# Substitutions in a minibinder against a glutathione transferase

The starting design was an 89-residue minibinder with three helices, modelled against a glutathione transferase from Didymodactylos carnosus.

Target sequence: MSSYRIIGVSPSTCTQRTLFTAYEREATVELVPLDLMGGAQKKPEHLAKQPFGKIPVLEQQDFVLYESRAIARFINDTATGGQSLVPSDPKQRAIFEQWASLEAGTYNPHIEGLVAQRVFVPMRGGQTDENKVKEHYDALKG

Starting binder: SKGLEKLMKEFYLEMREVRRAIFPNKEKDSPEERARKRREFMRELAERGKKYIAKVLKEGEKEGIPEEEVIIFLPANFQALHSVQMPLM

Helix 1 lay along target F20, Y23 and E24, with binder R16 and R19 pairing with target E26 and E24, respectively. Helix 3 made most of the remaining contacts, running from target F120 past Q16, R17 and F20 to W99. Helix 2 contributed little.

All structures and binding effects described here were computed, not measured. Each variant was built on the best design so far, called the baseline, and compared with it.

## R16G/R34L/R38Y/I72A

Modelling placed R16G/R34L/R38Y/I72A below the baseline. Binder L34 settled against target W99, while Y38 left it for target Y107 and Y137. G16 gave up arginine's contacts with target E24 and E26, and A72 lost a marginal touch on target P11. The salt bridge from binder R19 also went, so lost charge pairing may have outweighed the new packing.

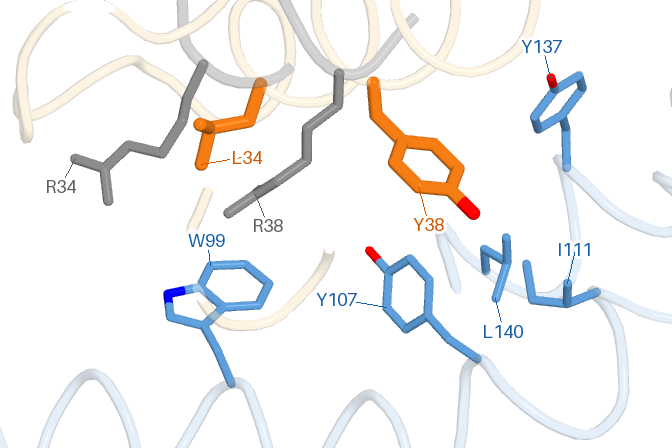
R38Y and R34L near target W99, Y107 and Y137, with old side chains gray, new ones orange and target residues blue. Each close-up shows one of several predicted models, with close polar atoms joined by dashes; the discussion ignores those that don't recur across predictions.

## R16N

With R16N alone, the binder was predicted to fall far short of the baseline, and no reliable pose emerged. Arginine had hydrogen-bonded to the backbone of target E24 and paired with E26. Asparagine is probably too short, and lacks the charge, to serve this acidic patch.

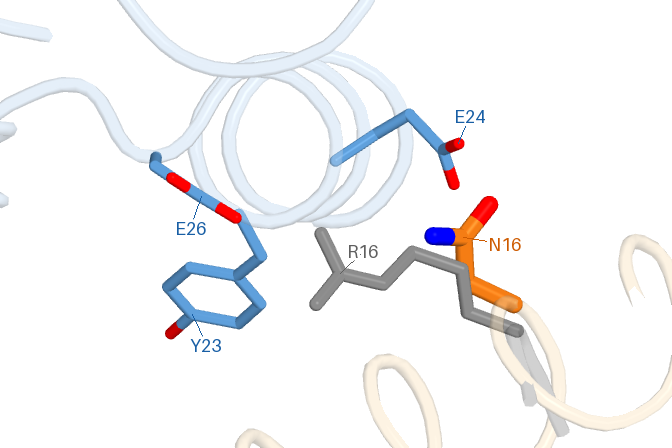
R16N laid onto the earlier pose, beside target Y23, E24 and E26.

## L13M/R20H/Q79Y/L81W

L13M/R20H/Q79Y/L81W gave a weaker predicted binder. The pose shifted and none of the new side chains held a steady contact. Binder L13 had packed on target Y23, Q79 had hydrogen-bonded to target E112, and L81 had rested on target F20; binder R20 had been peripheral. The bulky tryptophan may have displaced helix 3, but it was not tested alone.

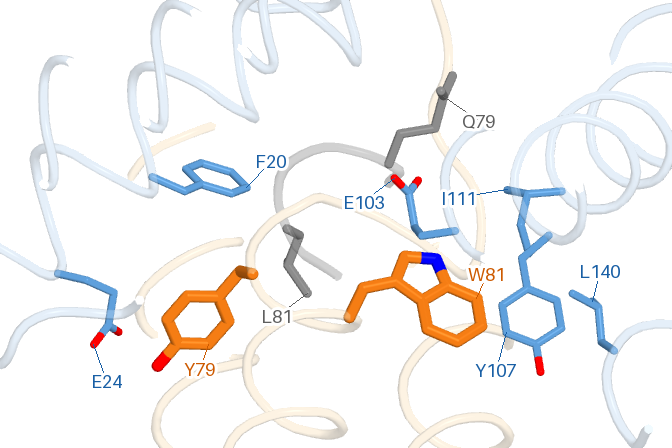
Q79Y and L81W near target F20, E103 and Y107, with the old binder laid onto the new pose.

## K9P/Y12F

Predicted affinity dropped sharply with K9P/Y12F, and the binder could not be placed with confidence. Both original residues had packed on target Y23, and binder Y12 had also hydrogen-bonded to target E24. Phenylalanine cannot make that bond, but proline within helix 1 was the likelier culprit, since it interrupts backbone hydrogen bonding.

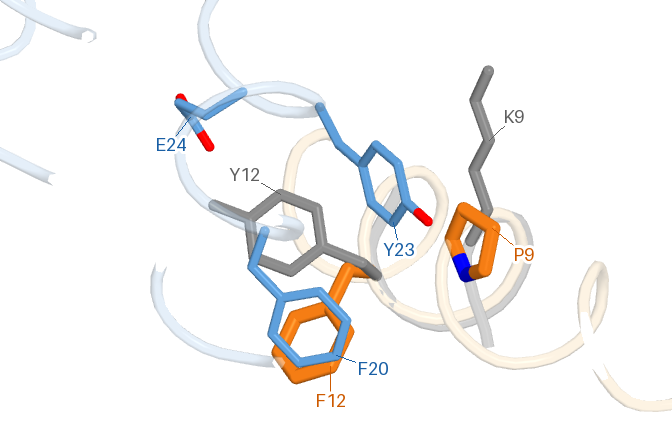
Y12F and K9P laid onto the earlier pose, beside target F20, Y23 and E24.

## V84E

The calculation put V84E far below the baseline, without a dependable pose. Binder V84, on helix 3, had packed against target R17 and F20. Despite the nearby arginine, a carboxylate probably fitted poorly in a spot suited to a compact hydrophobic group.

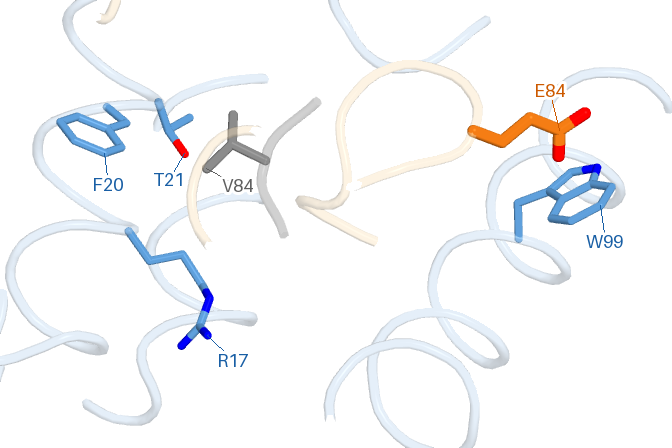
V84E laid onto the earlier pose, among target R17, F20 and T21.

## R38Q/F73K

Carrying R38Q/F73K, the binder was expected to track the baseline closely. Binder Q38 traded packing on target W99 for a hydrogen bond to Y107. K73 kept phenylalanine's contacts with the target's S10–P11 loop and added a hydrogen bond to S10, suggesting that this site did not need a ring. Neither substitution was kept.

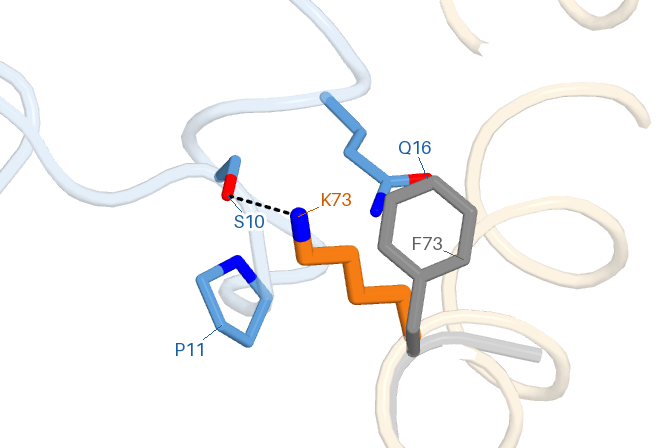
F73K beside target S10, P11 and Q16.

## K50R/V84P

K50R/V84P made a much poorer binder in the prediction, with no trustworthy pose. Binder K50 had only grazed target R118, and arginine preserved its charge. Suspicion therefore fell on proline, which could distort helix 3 where valine had met target R17 and F20.

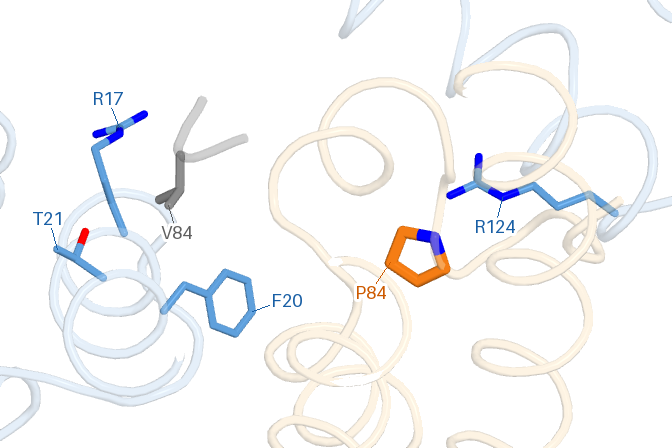
V84P laid onto the earlier pose, near target R17, F20 and T21.

## E5H/R16K

Computed affinity declined with E5H/R16K. Binder H5 gained a hydrogen bond to target Y23, which glutamate had only brushed, and K16 reproduced arginine's contacts with target E24 and E26. The contacts did not explain the decline.

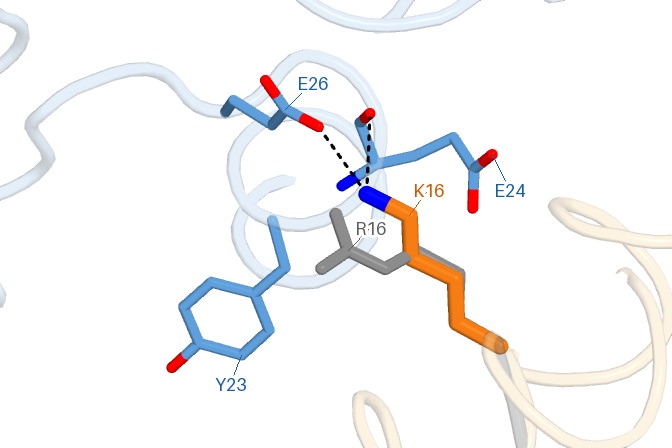
R16K beside target Y23, E24 and E26, with the old binder laid onto the new pose.

## V84Y

Modelling ranked V84Y far beneath the baseline. Tyrosine kept contact with target F20, left R17, and reached target L85 and T21, hydrogen-bonding to the latter. Meanwhile binder R16 lost its bonds to target E24 and E26. The large ring probably could not fit without disturbing helix 1's hold.

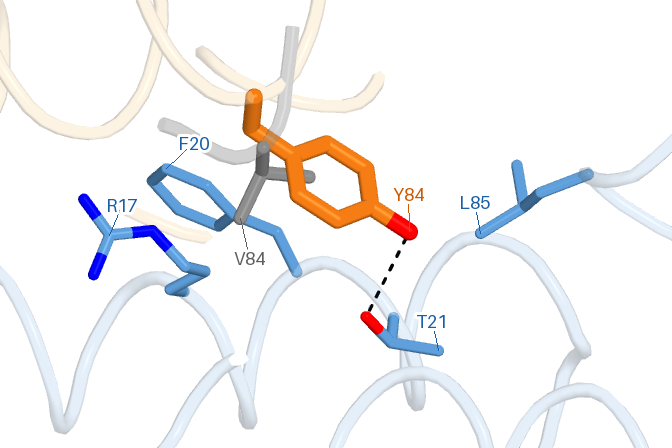
V84Y among target R17, F20, T21 and L85.

## H82F

With H82F in place, the binder was predicted to outbind the baseline. Histidine had packed only on target I111, whereas phenylalanine also engaged Y107. A nonpolar ring presumably suited this hydrophobic pair better. Binder Q79 gained a hydrogen bond to target T13, although some packing on target V119 and F120 was lost. This variant became the baseline.

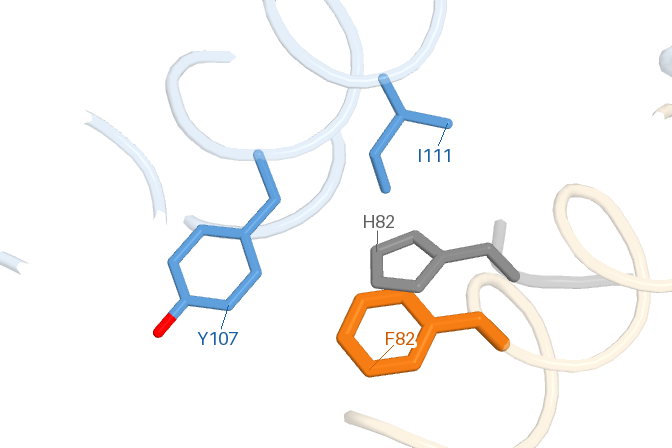
H82F against target Y107 and I111.

## E5D/P75V

E5D/P75V yielded a stronger predicted binder and was carried forward. Binder D5 hydrogen-bonded to target S10, where glutamate had merely packed. V75 met target V115 and V119 just as proline had, but may have allowed a more regular helix 3. Either substitution could have supplied the gain.

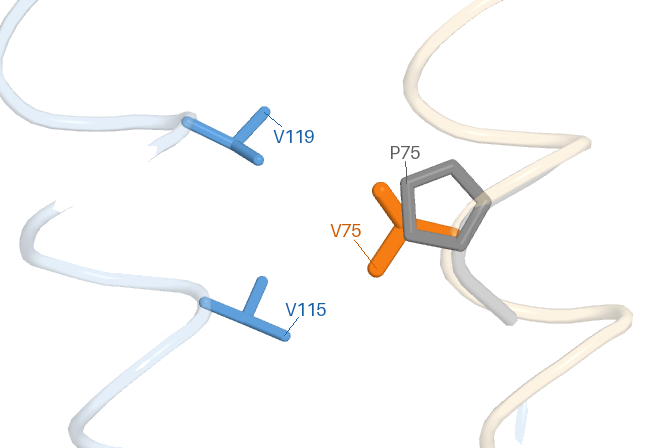
P75V against target V115 and V119.

## N77T

Predicted affinity held steady with N77T. Threonine preserved both the backbone and side-chain hydrogen bonds to target Q16 and added packing on target F20. Either small polar residue apparently served, and the baseline stood.

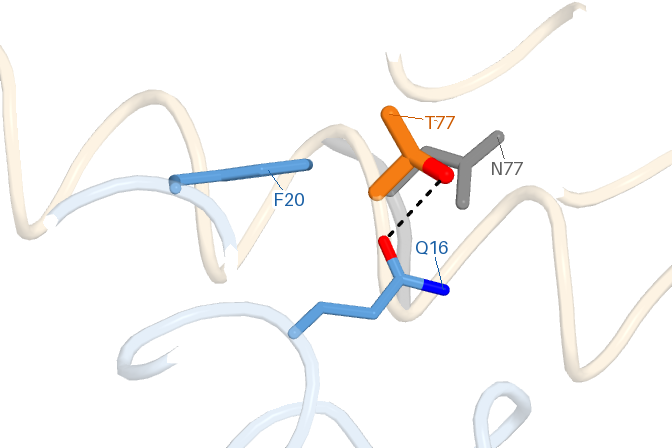
N77T beside target Q16 and F20.

## R16K/N77T

The calculation placed R16K/N77T level with the baseline, which stayed unchanged. Binder K16 retained the salt bridge to target E26, while its backbone partner moved from target Y23 to E24. T77 again held target Q16 and touched F20. Lysine thus seemed an adequate substitute here, hinting that the decline with E5H/R16K arose from the histidine or that particular background.

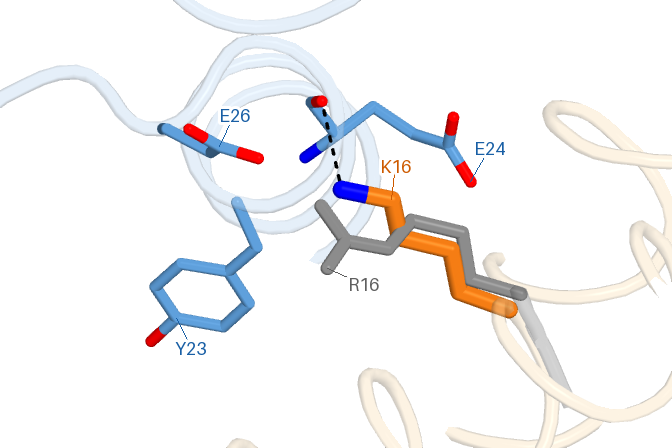
R16K next to target Y23, E24 and E26.

## R16K/N77T/Q85M/M86F

Given R16K/N77T/Q85M/M86F, the binder was expected to surpass the baseline, and all four were kept. Binder K16 now only packed on target E24, and T77 behaved as before. That pair had been neutral, which pointed to Q85M, M86F or both. M85, like glutamine, scarcely reached target E24. F86 covered the same target W99, E103 and Y107 as methionine, and a rigid ring may have fitted that aromatic surface better.

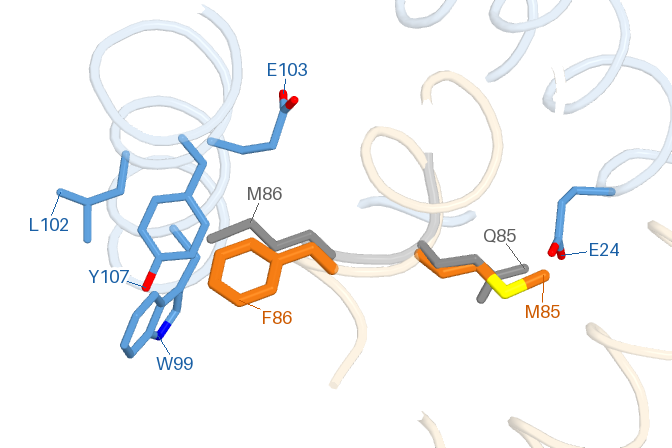
M86F and Q85M near target E24, W99, E103 and Y107.

## T77R/A80T

T77R/A80T produced a far weaker binder in the model. Binder R77 reached the backbone of target S10 but forfeited the hydrogen bonds to Q16 and the packing on F20. T80 kept alanine's contacts with target Q16, R17 and F20 but lost T13. Larger side chains probably crowded this close approach of helix 3, though their effects were not separated.

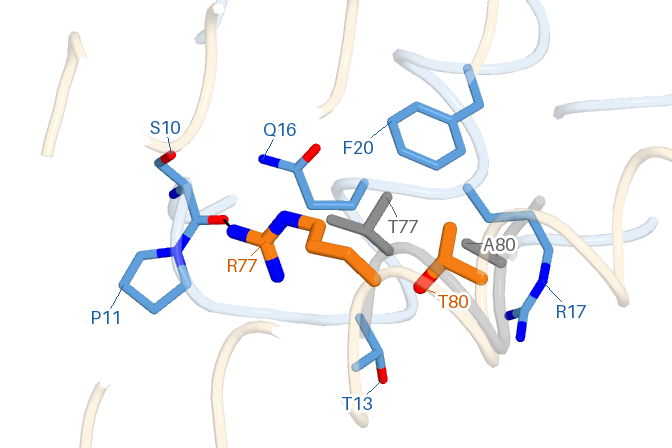
A80T and T77R near target S10, T13, Q16, R17 and F20.

## D5Y/Q79Y

Computed affinity was essentially unmoved by D5Y/Q79Y. Binder Y5 left target S10 to pack on L19 and L31 and hydrogen-bond to Y23. Y79 exchanged glutamine's hydrogen bond to target T13 for bonds to E103 and the N108 backbone, and packed on Y107 and I111. Losses elsewhere, including binder E68's salt bridge to target R124, may have offset these gains. Neither tyrosine was kept.

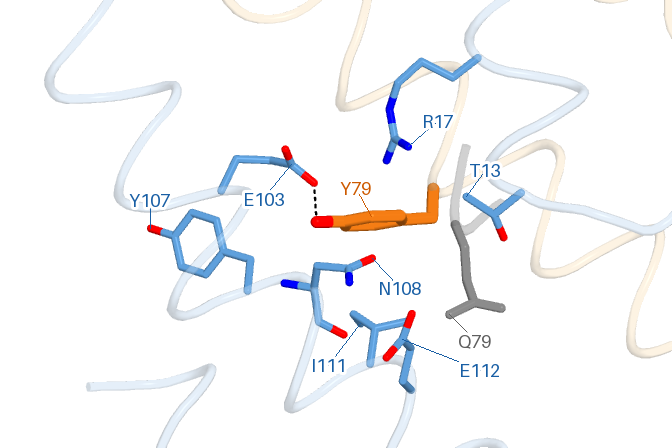
Q79Y among target T13, E103, Y107, N108 and I111.

## Y12F/L81F

Modelling left Y12F/L81F even with the baseline, so it was not adopted. Binder F12 lost the hydrogen bond to target E24 but still packed on F20, Y23 and E24, and F81 took leucine's place on target F20. The hydroxyl appeared dispensable here, strengthening the case against proline in K9P/Y12F.

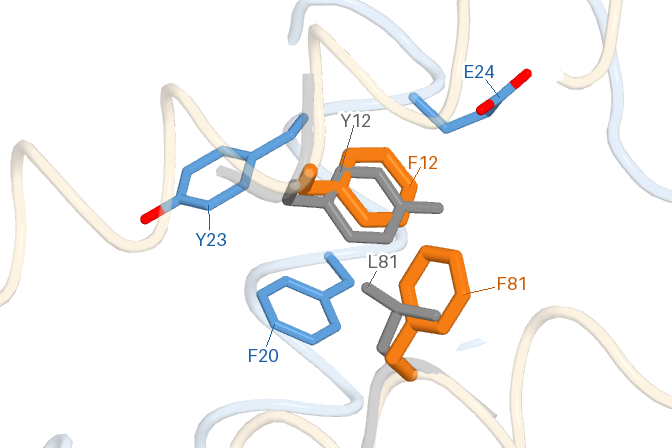
Y12F and L81F against target F20, Y23 and E24.

## K16R

With K16R, the binder was predicted to match the baseline. Arginine packed on target E24 as lysine had, and binder R20 gained a salt bridge to that glutamate. The two basic residues looked interchangeable, and lysine stayed.

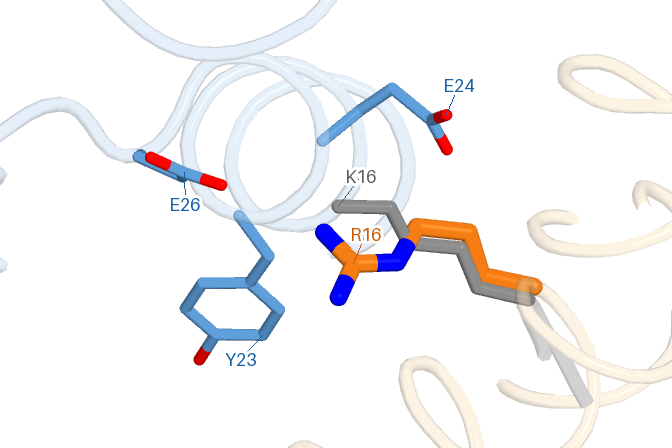
K16R alongside target Y23, E24 and E26.

## K16R/L57R

K16R/L57R brought no real change in predicted binding and was not kept. Binder R16 again packed on target E24. Position 57, on helix 2, made no lasting target contact as leucine or arginine, which probably explained its indifference.

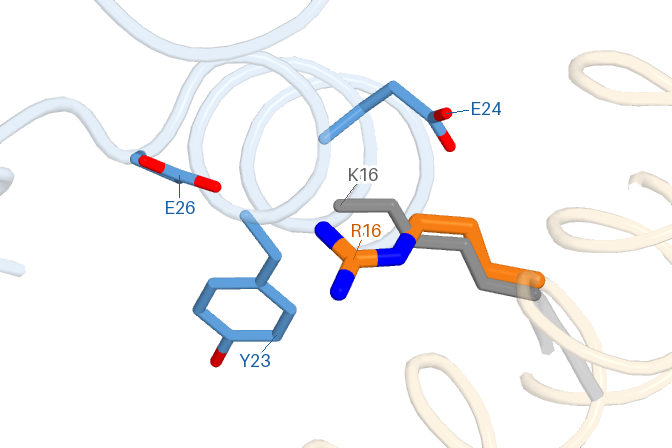
K16R near target Y23, E24 and E26.

## What the predictions favored

The best design carried E5D/R16K/P75V/N77T/H82F/Q85M/M86F. It was predicted to bind far better than the starting design, with a confidently modelled interface.

Final binder: SKGLDKLMKEFYLEMKEVRRAIFPNKEKDSPEERARKRREFMRELAERGKKYIAKVLKEGEKEGIPEEEVIIFLVATFQALFSVMFPLM

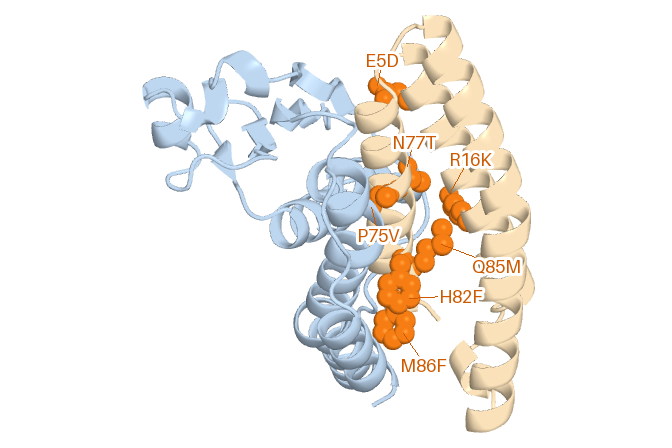
The final complex, with the target pale blue, the binder pale orange and side chains that differ from the start as orange spheres.

Helix 3 carried most of the interface. Against target Q16, R17 and F20, the predictions favored compact residues: asparagine or threonine at binder position 77, alanine at 80 and valine at 84. Towards target W99, Y107 and I111 they favored hydrophobic rings, clearly at binder position 82 and possibly at 86. Binder V75 covered target V115, V119 and F120, though its benefit was never separated from that of D5, which hydrogen-bonded to target S10.

On helix 1, they favored a long basic residue at binder position 16, facing the target's acidic E24 and E26, and accepted either tyrosine or phenylalanine at 12. They argued against a short neutral residue at 16, proline at 9 or 84, a carboxylate or large ring at 84, and enlarging 77 and 80 together. Extra contacts alone did not reliably improve predicted binding.